Designing a minibinder against a DUF1993 protein

The target is a DUF1993 domain-containing protein from Hypocreomycetidae: MSYTLYDGSVTHALAAVRACQALILKAEAHATATSTPIDQLLDARLAPDMLPLTFQVHMITDTAQKLVARLHNVEPAPTSWPEGLRTLADVRARLDAAAAALEGADRATVEERTDATVTFGMGPGKSAELKAKDYAAGYVVPNVFFHTAMLYSILRKEGVAIGKMDYLTPFIGRYLA

The starting binder has 63 residues: MKKIIKELKEHLLGKKYLPGTGDLEEAEKLIKEAYEEGEITKEEYEELMKALEEWSDKVWNKQ

Predicted starting complex, target first:
């Protein structure tokens, strides 16, 4: 079987979301076991001038849902601005929704768009156009991995009992049959 | 003024970070729509767009 756009985009993003789900489950167990206030974990960050755990979750899930929409030539749905991520239950729901979106991606539809143009924003007044394969390989996957690693690192700094295999298992596990 | 624009304004002007509400693409869209619909003044639009540019710089260049 050839390695396709779907394999190099949707599959990788879903593994990252699954890693986040596993890490957040352990974070929740940690918070319960240590009586850690949830606001402390949700606002946790690597440095005072960096963005918190909830921003990492937002970037991962928003990037993933936009990937799916754009690979299907659908305008991405707006993120609900006023509802935010205020609880670990909100975080779980956002990750579950992203996983569901990725699982719902149609392989044939995605692969038909390998060389199609995707337009996306990178800040105010800044847009880019790339082939879908280049958008996925050069923007989506590195961006999702960056924020997943940030999420891991924040939780590790907060004392959650996690290690590299908690991150890596959802990526490699499907190949270690 | 819509609740979403009020919350976006508070977030971008540094009064409060709302968890999971830092979507730069959505924020830009909402600000432009609010101005086009007459919900905010030109001065408010310029202030919000400047704040969004500063937030964007933080997201892309300072993480």

The site includes a largely hydrophobic patch around target Leu51 and Phe55, a target loop from Pro78 to Glu83, and a target turn from Gly121 to Lys126. The binder has three helices. Its first helix and the following loop lie near target Trp81, its second and third helices meet the turn, and its C-terminal end reaches the patch.

All structures and binding changes here are computed predictions, with nothing measured in a lab. Each mutant carries substitutions in the baseline, meaning the best binder so far, and replaces it only after a predicted gain.

What happens with Asp23 to Met, Glu28 to Met, Leu52 to Met and Ser56 to Leu? The predicted loss is large. In the baseline, binder Asp23 forms a salt bridge with target Lys66, and binder Glu28 hydrogen-bonds to the backbone of target Gly125. Methionine is a poor replacement for either, which may matter, but the mutant cannot be placed reliably on the target.

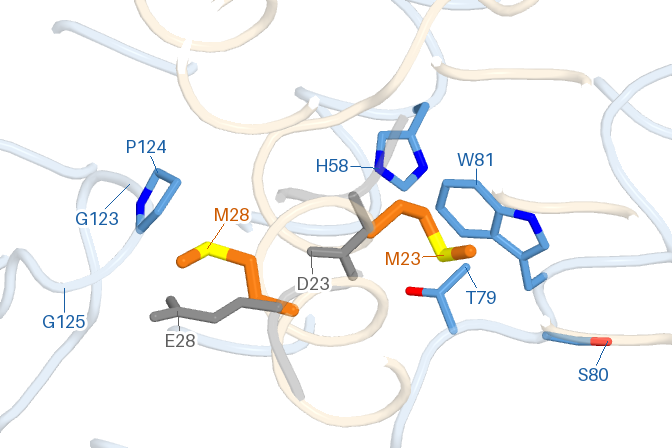
Asp23 to Met and Glu28 to Met are overlaid on the earlier pose near target Thr79 and Pro124, with old side chains gray, new ones orange and target residues blue. Throughout, dashed lines are the polar contacts of just the one model drawn; the description keeps to bonds found in a majority of the models.

How about Tyr17 to Trp, Pro19 to Leu, Gly20 to Ser and Trp60 to Ala? These are predicted to be harmful, and the pose becomes uncertain. Alanine removes the binder ring that rests against target Met122 and Tyr139, though the loop substitutions could also be responsible.

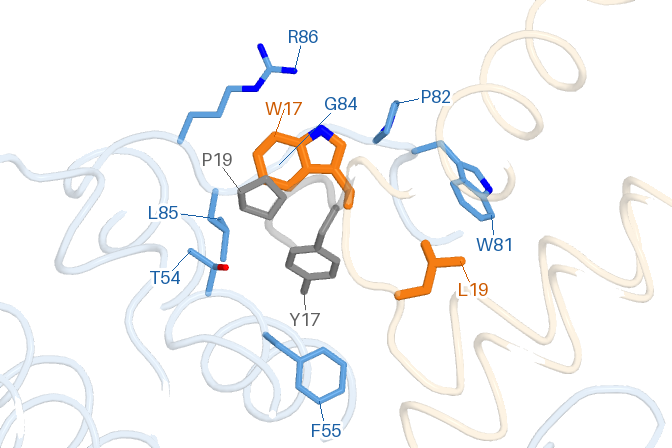
Tyr17 to Trp and Pro19 to Leu are shown near target Thr54, Trp81 and Leu85.

What do Gly20 to Pro, Glu25 to Asn, Glu28 to Asp and Glu53 to Gln do? They bring a predicted gain and enter the baseline. The binder shifts, and its Pro20 meets target Trp81. In the second helix, binder position 25 trades salt bridges with target Lys66 and Arg70 for hydrogen bonds to the backbone of target Met122, Gly123 and Lys126. Binder Asp28 keeps the bond to target Gly125, while binder Gln53 only grazes target Pro124. An amide both donates and accepts hydrogen bonds, so it plausibly suits this turn, but no substitution is tested alone.

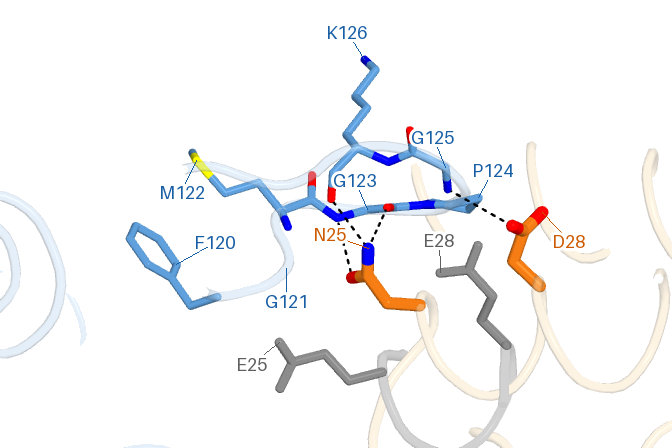
Glu25 to Asn and Glu28 to Asp are shown along target Gly121 to Lys126.

What about Asn25 to Asp, Ala27 to Pro, Asp28 to Glu and Gln63 to Asn? The result is a large predicted loss, with no dependable pose. Proline may distort the binder's second helix, and aspartate lacks the side-chain donor that binder Asn25 offers the turn.

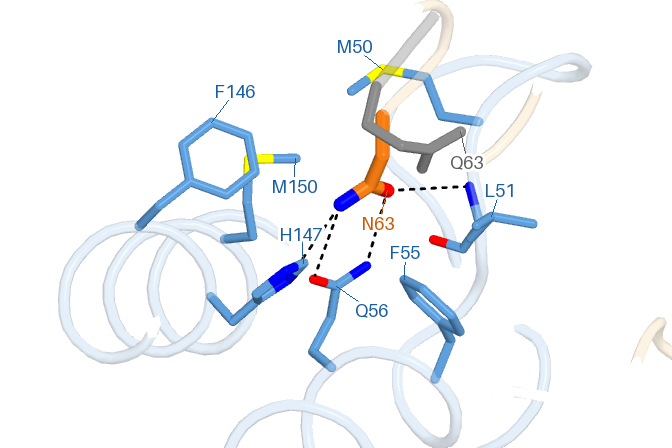
Gln63 to Asn is shown near target Leu51, Phe55 and Phe146.

How does Gln63 to Leu fare alone? It is predicted to be harmful. At the binder's C-terminus, leucine adds contact with target Phe55 and His147 but gives up a hydrogen bond to the backbone of target Leu51. That bond seems worth more than the added hydrophobic contact, although binder His11 and Pro20 also lose their hold on the target loop.

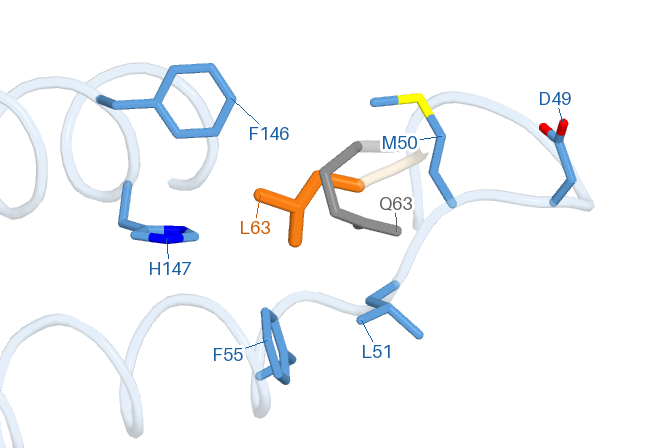
Gln63 to Leu is shown among target Leu51, Phe55, Phe146 and His147.

What follows from Lys16 to Gly, Thr21 to Asn, Gly22 to Thr and Ser56 to Asn? A large predicted gain makes this mutant the baseline. Where threonine only skims the target loop, binder Asn21 hydrogen-bonds to target Ser80 through both backbone and side chain. The binder repositions, bringing its Tyr17, Pro20 and Trp55 against target Trp81, Glu83 and Phe55, respectively. A better fit between the loops is a likely reason, though the credit belongs to the group.

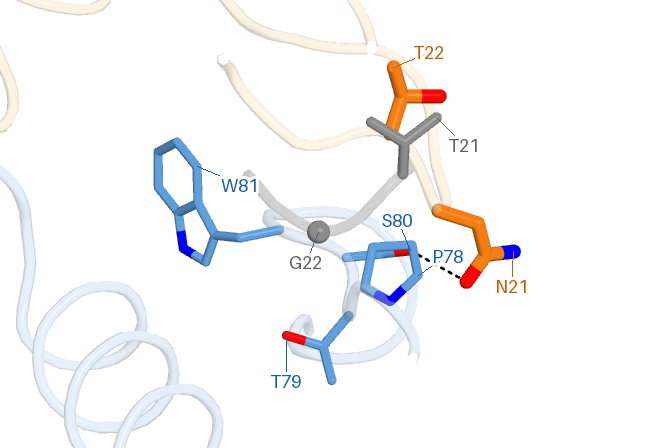
Thr21 to Asn and Gly22 to Thr are shown beside target Pro78 to Trp81.

How do Thr22 to Gly, Leu24 to Asp, Asn25 to Asp and Gln63 to Leu compare? They are predicted to be very harmful, leaving the binder's placement unresolved. Binder Leu24 normally leans on target Pro124, and adjacent negative charges may be costly to bury against this turn.

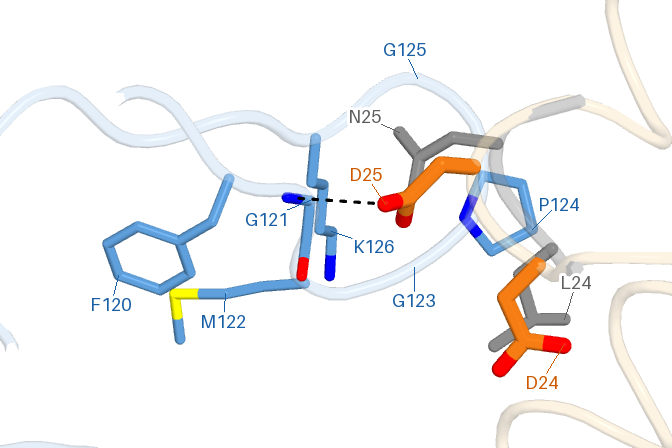
Asn25 to Asp and Leu24 to Asp are shown along target Gly121 to Lys126.

What about Pro20 to Gly, Asn25 to Asp, Asp28 to Glu and Trp55 to Tyr? Here the predicted loss is large. Binder Asp25 loses the hydrogen bonds to the turn. Binder Tyr55 bonds to the backbone of target Trp81 but leaves target Leu51 and Phe55, perhaps because its smaller ring cannot span the patch.

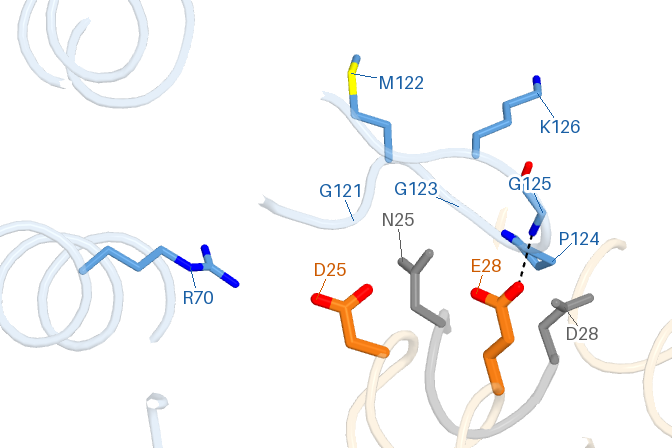
Asn25 to Asp and Asp28 to Glu are shown near target Arg70, Gly121 and Pro124.

What does Leu24 to Ile do by itself? It is predicted to be helpful and is carried forward. This second-helix residue keeps its contact with target Pro124 and adds target Gly123. Binder Asp23 now touches target Pro78, although it also nears the like charge of target Asp62. Isoleucine branches closer to the backbone than leucine, which may fit the turn more snugly.

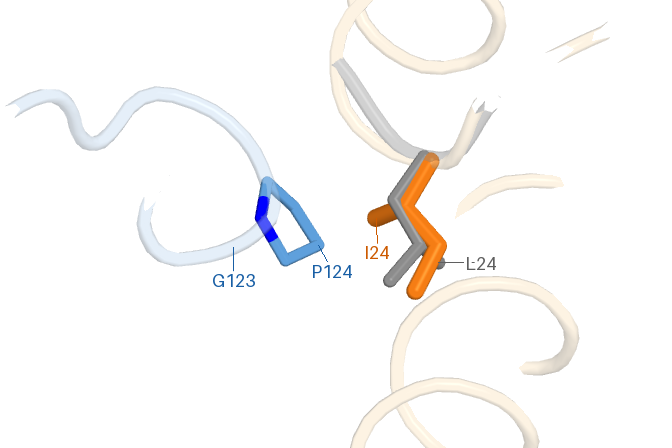
Leu24 to Ile is shown beside target Gly123 and Pro124.

What comes of Asn25 to Tyr, Asn56 to Tyr, Lys58 to Ile and Lys62 to Arg? They cause a large predicted loss. Binder Tyr25 spreads along the turn without asparagine's hydrogen bonds, and binder Asp23 loses its salt bridge to target Lys66. Added bulk apparently fails to make up for these polar interactions.

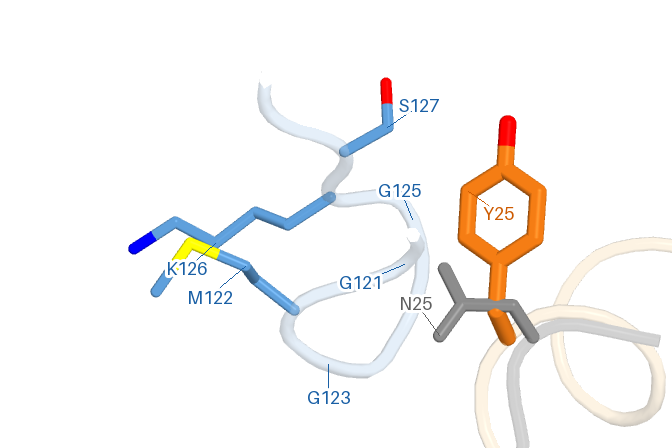
Asn25 to Tyr is shown near target Gly121, Lys126 and Ser127.

How about Pro20 to Tyr alone? This is predicted to be very harmful. Tyrosine still touches target Glu83, but binder Tyr17 leaves target Trp81, binder Asn21 loses its side-chain bond to target Ser80, and binder Gln63 leaves target Phe146. Proline's rigidity probably shapes the binder loop so that its neighbors line up.

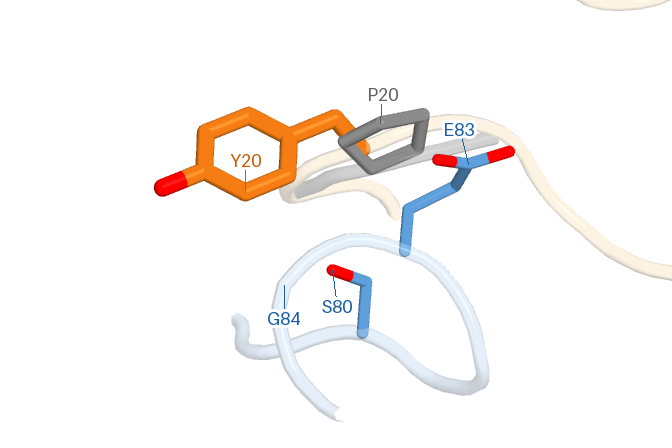
Pro20 to Tyr is shown near target Ser80, Glu83 and Gly84.

What happens with Asp23 to Tyr, Ile24 to Asn, Asn25 to Thr and Gln63 to Ser? A large predicted loss follows. In order, these positions give up the salt bridge to target Lys66, contact with target Pro124, hydrogen bonds to the turn and the bond to target Leu51. New interactions, including a salt bridge from binder Lys15 to target Glu83, do not appear to compensate.

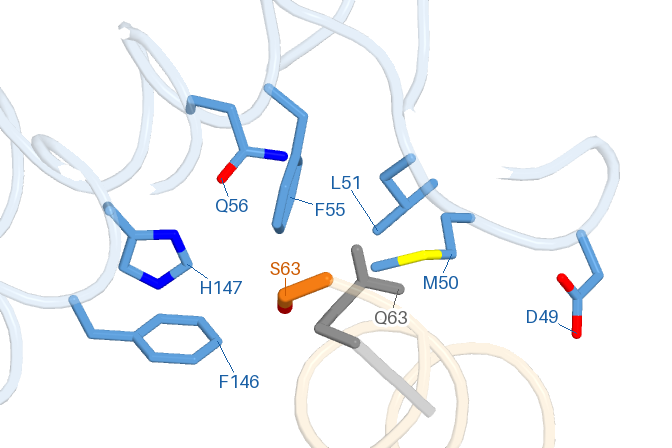
Gln63 to Ser is shown near target Leu51, Gln56 and Phe146.

What is the effect of Asp28 to Met? It gives a large predicted loss on its own. Methionine stays against target Pro124 but drops the hydrogen bond to target Gly125, and binder Asp23 loses its salt bridge. Binder Asn25 picks up a bond to target Gly125, yet position 28 still seems to need a good hydrogen-bond acceptor.

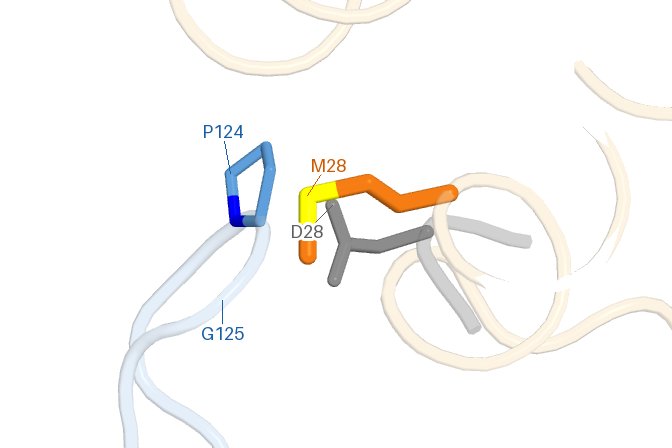
Asp28 to Met is shown beside target Pro124 and Gly125.

How do Ile5 to Val, Pro20 to Gly, Asn21 to Ser and Thr22 to Ala fare? Together they are predicted to be very harmful. Binder Gly20 gains a backbone hydrogen bond to target Glu83, but binder Ser21 lets go of target Ser80, and binder position 5 makes no lasting contact either way. A floppier, less anchored loop could explain the result.

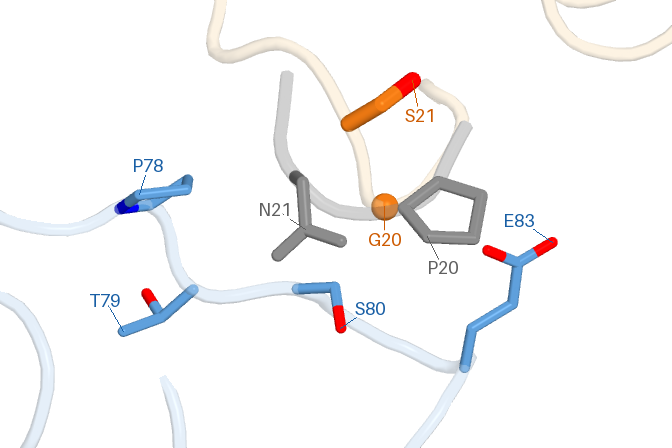
Pro20 to Gly and Asn21 to Ser are shown near target Ser80 and Glu83.

What about Asn21 to Asp, Asp28 to Lys, Asn56 to Leu and Val59 to Glu? The predicted loss is large, and no trustworthy pose emerges. Lysine cannot accept a hydrogen bond as binder Asp28 can, and glutamate puts a charge where binder Val59 meets target Phe55 and Met59. Either could contribute.

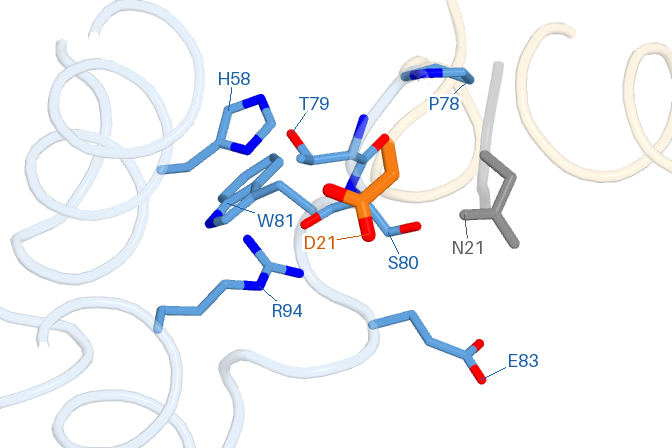
Asn21 to Asp is overlaid on the earlier pose near target Thr79, Ser80 and Trp81.

What does Gln63 to Val do? It produces a predicted loss. Like leucine, valine touches target Phe55, Phe146 and His147 without bonding to target Leu51. Even a new salt bridge from binder Lys62 to target Asp49 does not rescue it, again suggesting that glutamine's hydrogen bond matters.

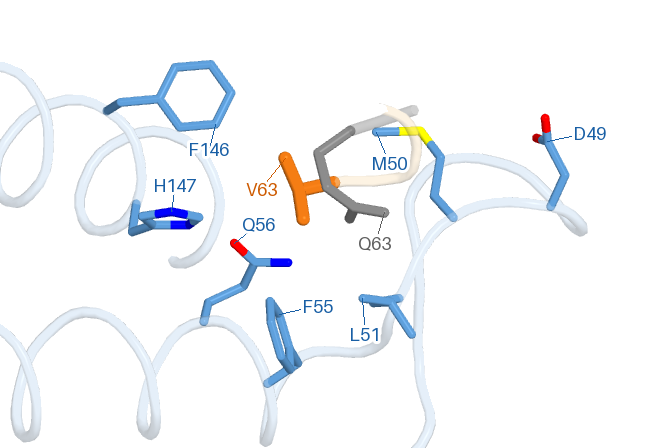
Gln63 to Val is shown among target Leu51, Phe55, Phe146 and His147.

How do Asn21 to Asp, Asn25 to Glu, Lys50 to Glu and Lys58 to Tyr compare? They are predicted to be strongly harmful. Binder Asp21 holds target Ser80 only through its backbone, and binder Glu25 makes no hydrogen bond to the turn. Binder Tyr58 keeps contact with target Leu51 and binder Glu50 has no steady partner, so the lost amides are the likelier cause.

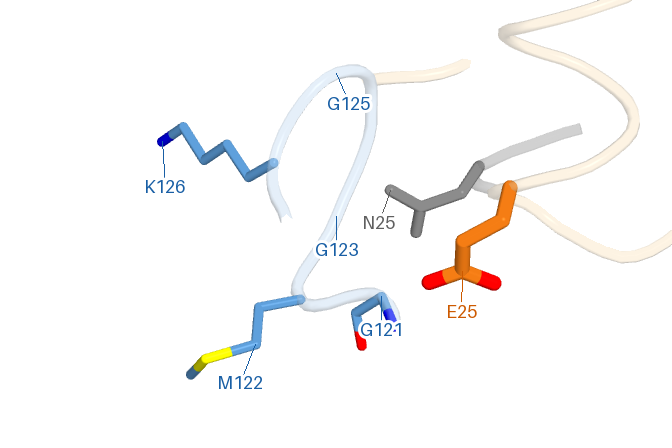
Asn25 to Glu is shown near target Gly121, Gly123 and Lys126.

What follows from Leu18 to Met, Asn56 to Thr, Lys62 to Ser and Gln63 to Phe? This mutant shows a large predicted loss. Binder Phe63 lies against target Phe146 and His147 but leaves target Leu51, and binder Asp23 loses its salt bridge. Both changes may count, while contacts at the other substituted positions change little.

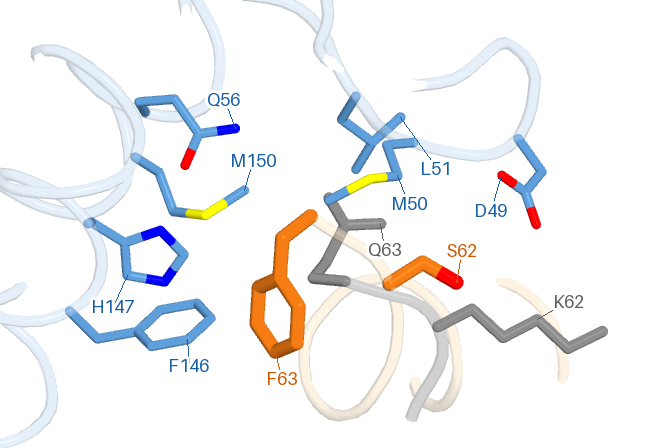
Gln63 to Phe and Lys62 to Ser are shown near target Asp49, Leu51 and Phe146.

What happens with Pro20 to Gly, Asn25 to Glu, Asp28 to Glu and Gln53 to Met? The set is predicted to be very harmful. Binder Glu28 preserves aspartate's contacts and binder Met53 reaches target Pro124. However, binder Glu25 loses the bonds to the turn and binder Asn21 loses its side-chain bond to target Ser80, which probably outweighs the additions.

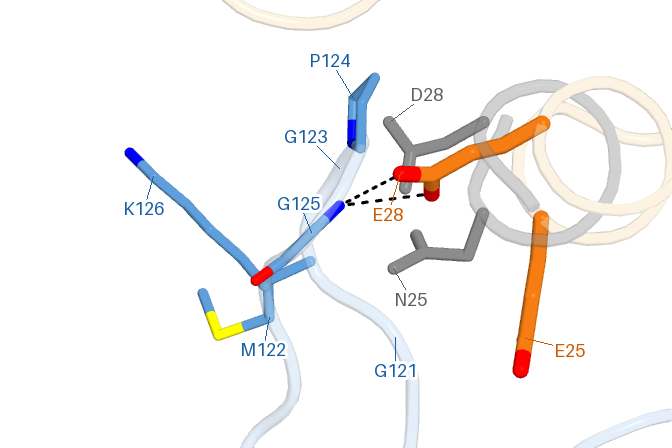
Asn25 to Glu and Asp28 to Glu are shown along target Gly121 to Lys126.

The best design overall is the baseline reached with Leu24 to Ile: MKKIIKELKEHLLGKGYLPPNTDINEADKLIKEAYEEGEITKEEYEELMKALQEWNDKVWNKQ

It carries Lys16 to Gly, Gly20 to Pro, Thr21 to Asn, Gly22 to Thr, Leu24 to Ile, Glu25 to Asn, Glu28 to Asp, Glu53 to Gln and Ser56 to Asn. Its interface is confidently modelled, with a large predicted gain over the start.

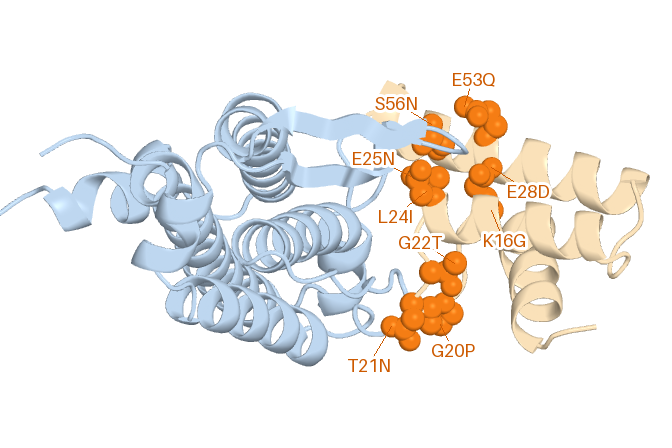
The final complex shows the target in pale blue and the binder in pale orange, with side chains that differ from the start as orange spheres.

The predictions favor a binder that meets the target turn with short polar side chains, Asn25 and Asp28, beside a branched hydrophobic Ile24. Against the target loop, they favor a rigid Pro20 and an Asn21 that bonds to target Ser80. Binder Trp55, Val59 and Trp60 cover the hydrophobic surface around target Phe55 and Met59, binder Asp23 pairs with target Lys66, and binder Gln63 bonds to the backbone of target Leu51.

Single substitutions give the clearest evidence, at binder positions 20, 24, 28 and 63, while the rest is inferred from contacts and grouped changes. The predictions argue against replacing the binder's loop proline, putting acidic residues at its positions 21 or 25, and trading its hydrogen bonds at 25, 28 or 63 for hydrophobic bulk.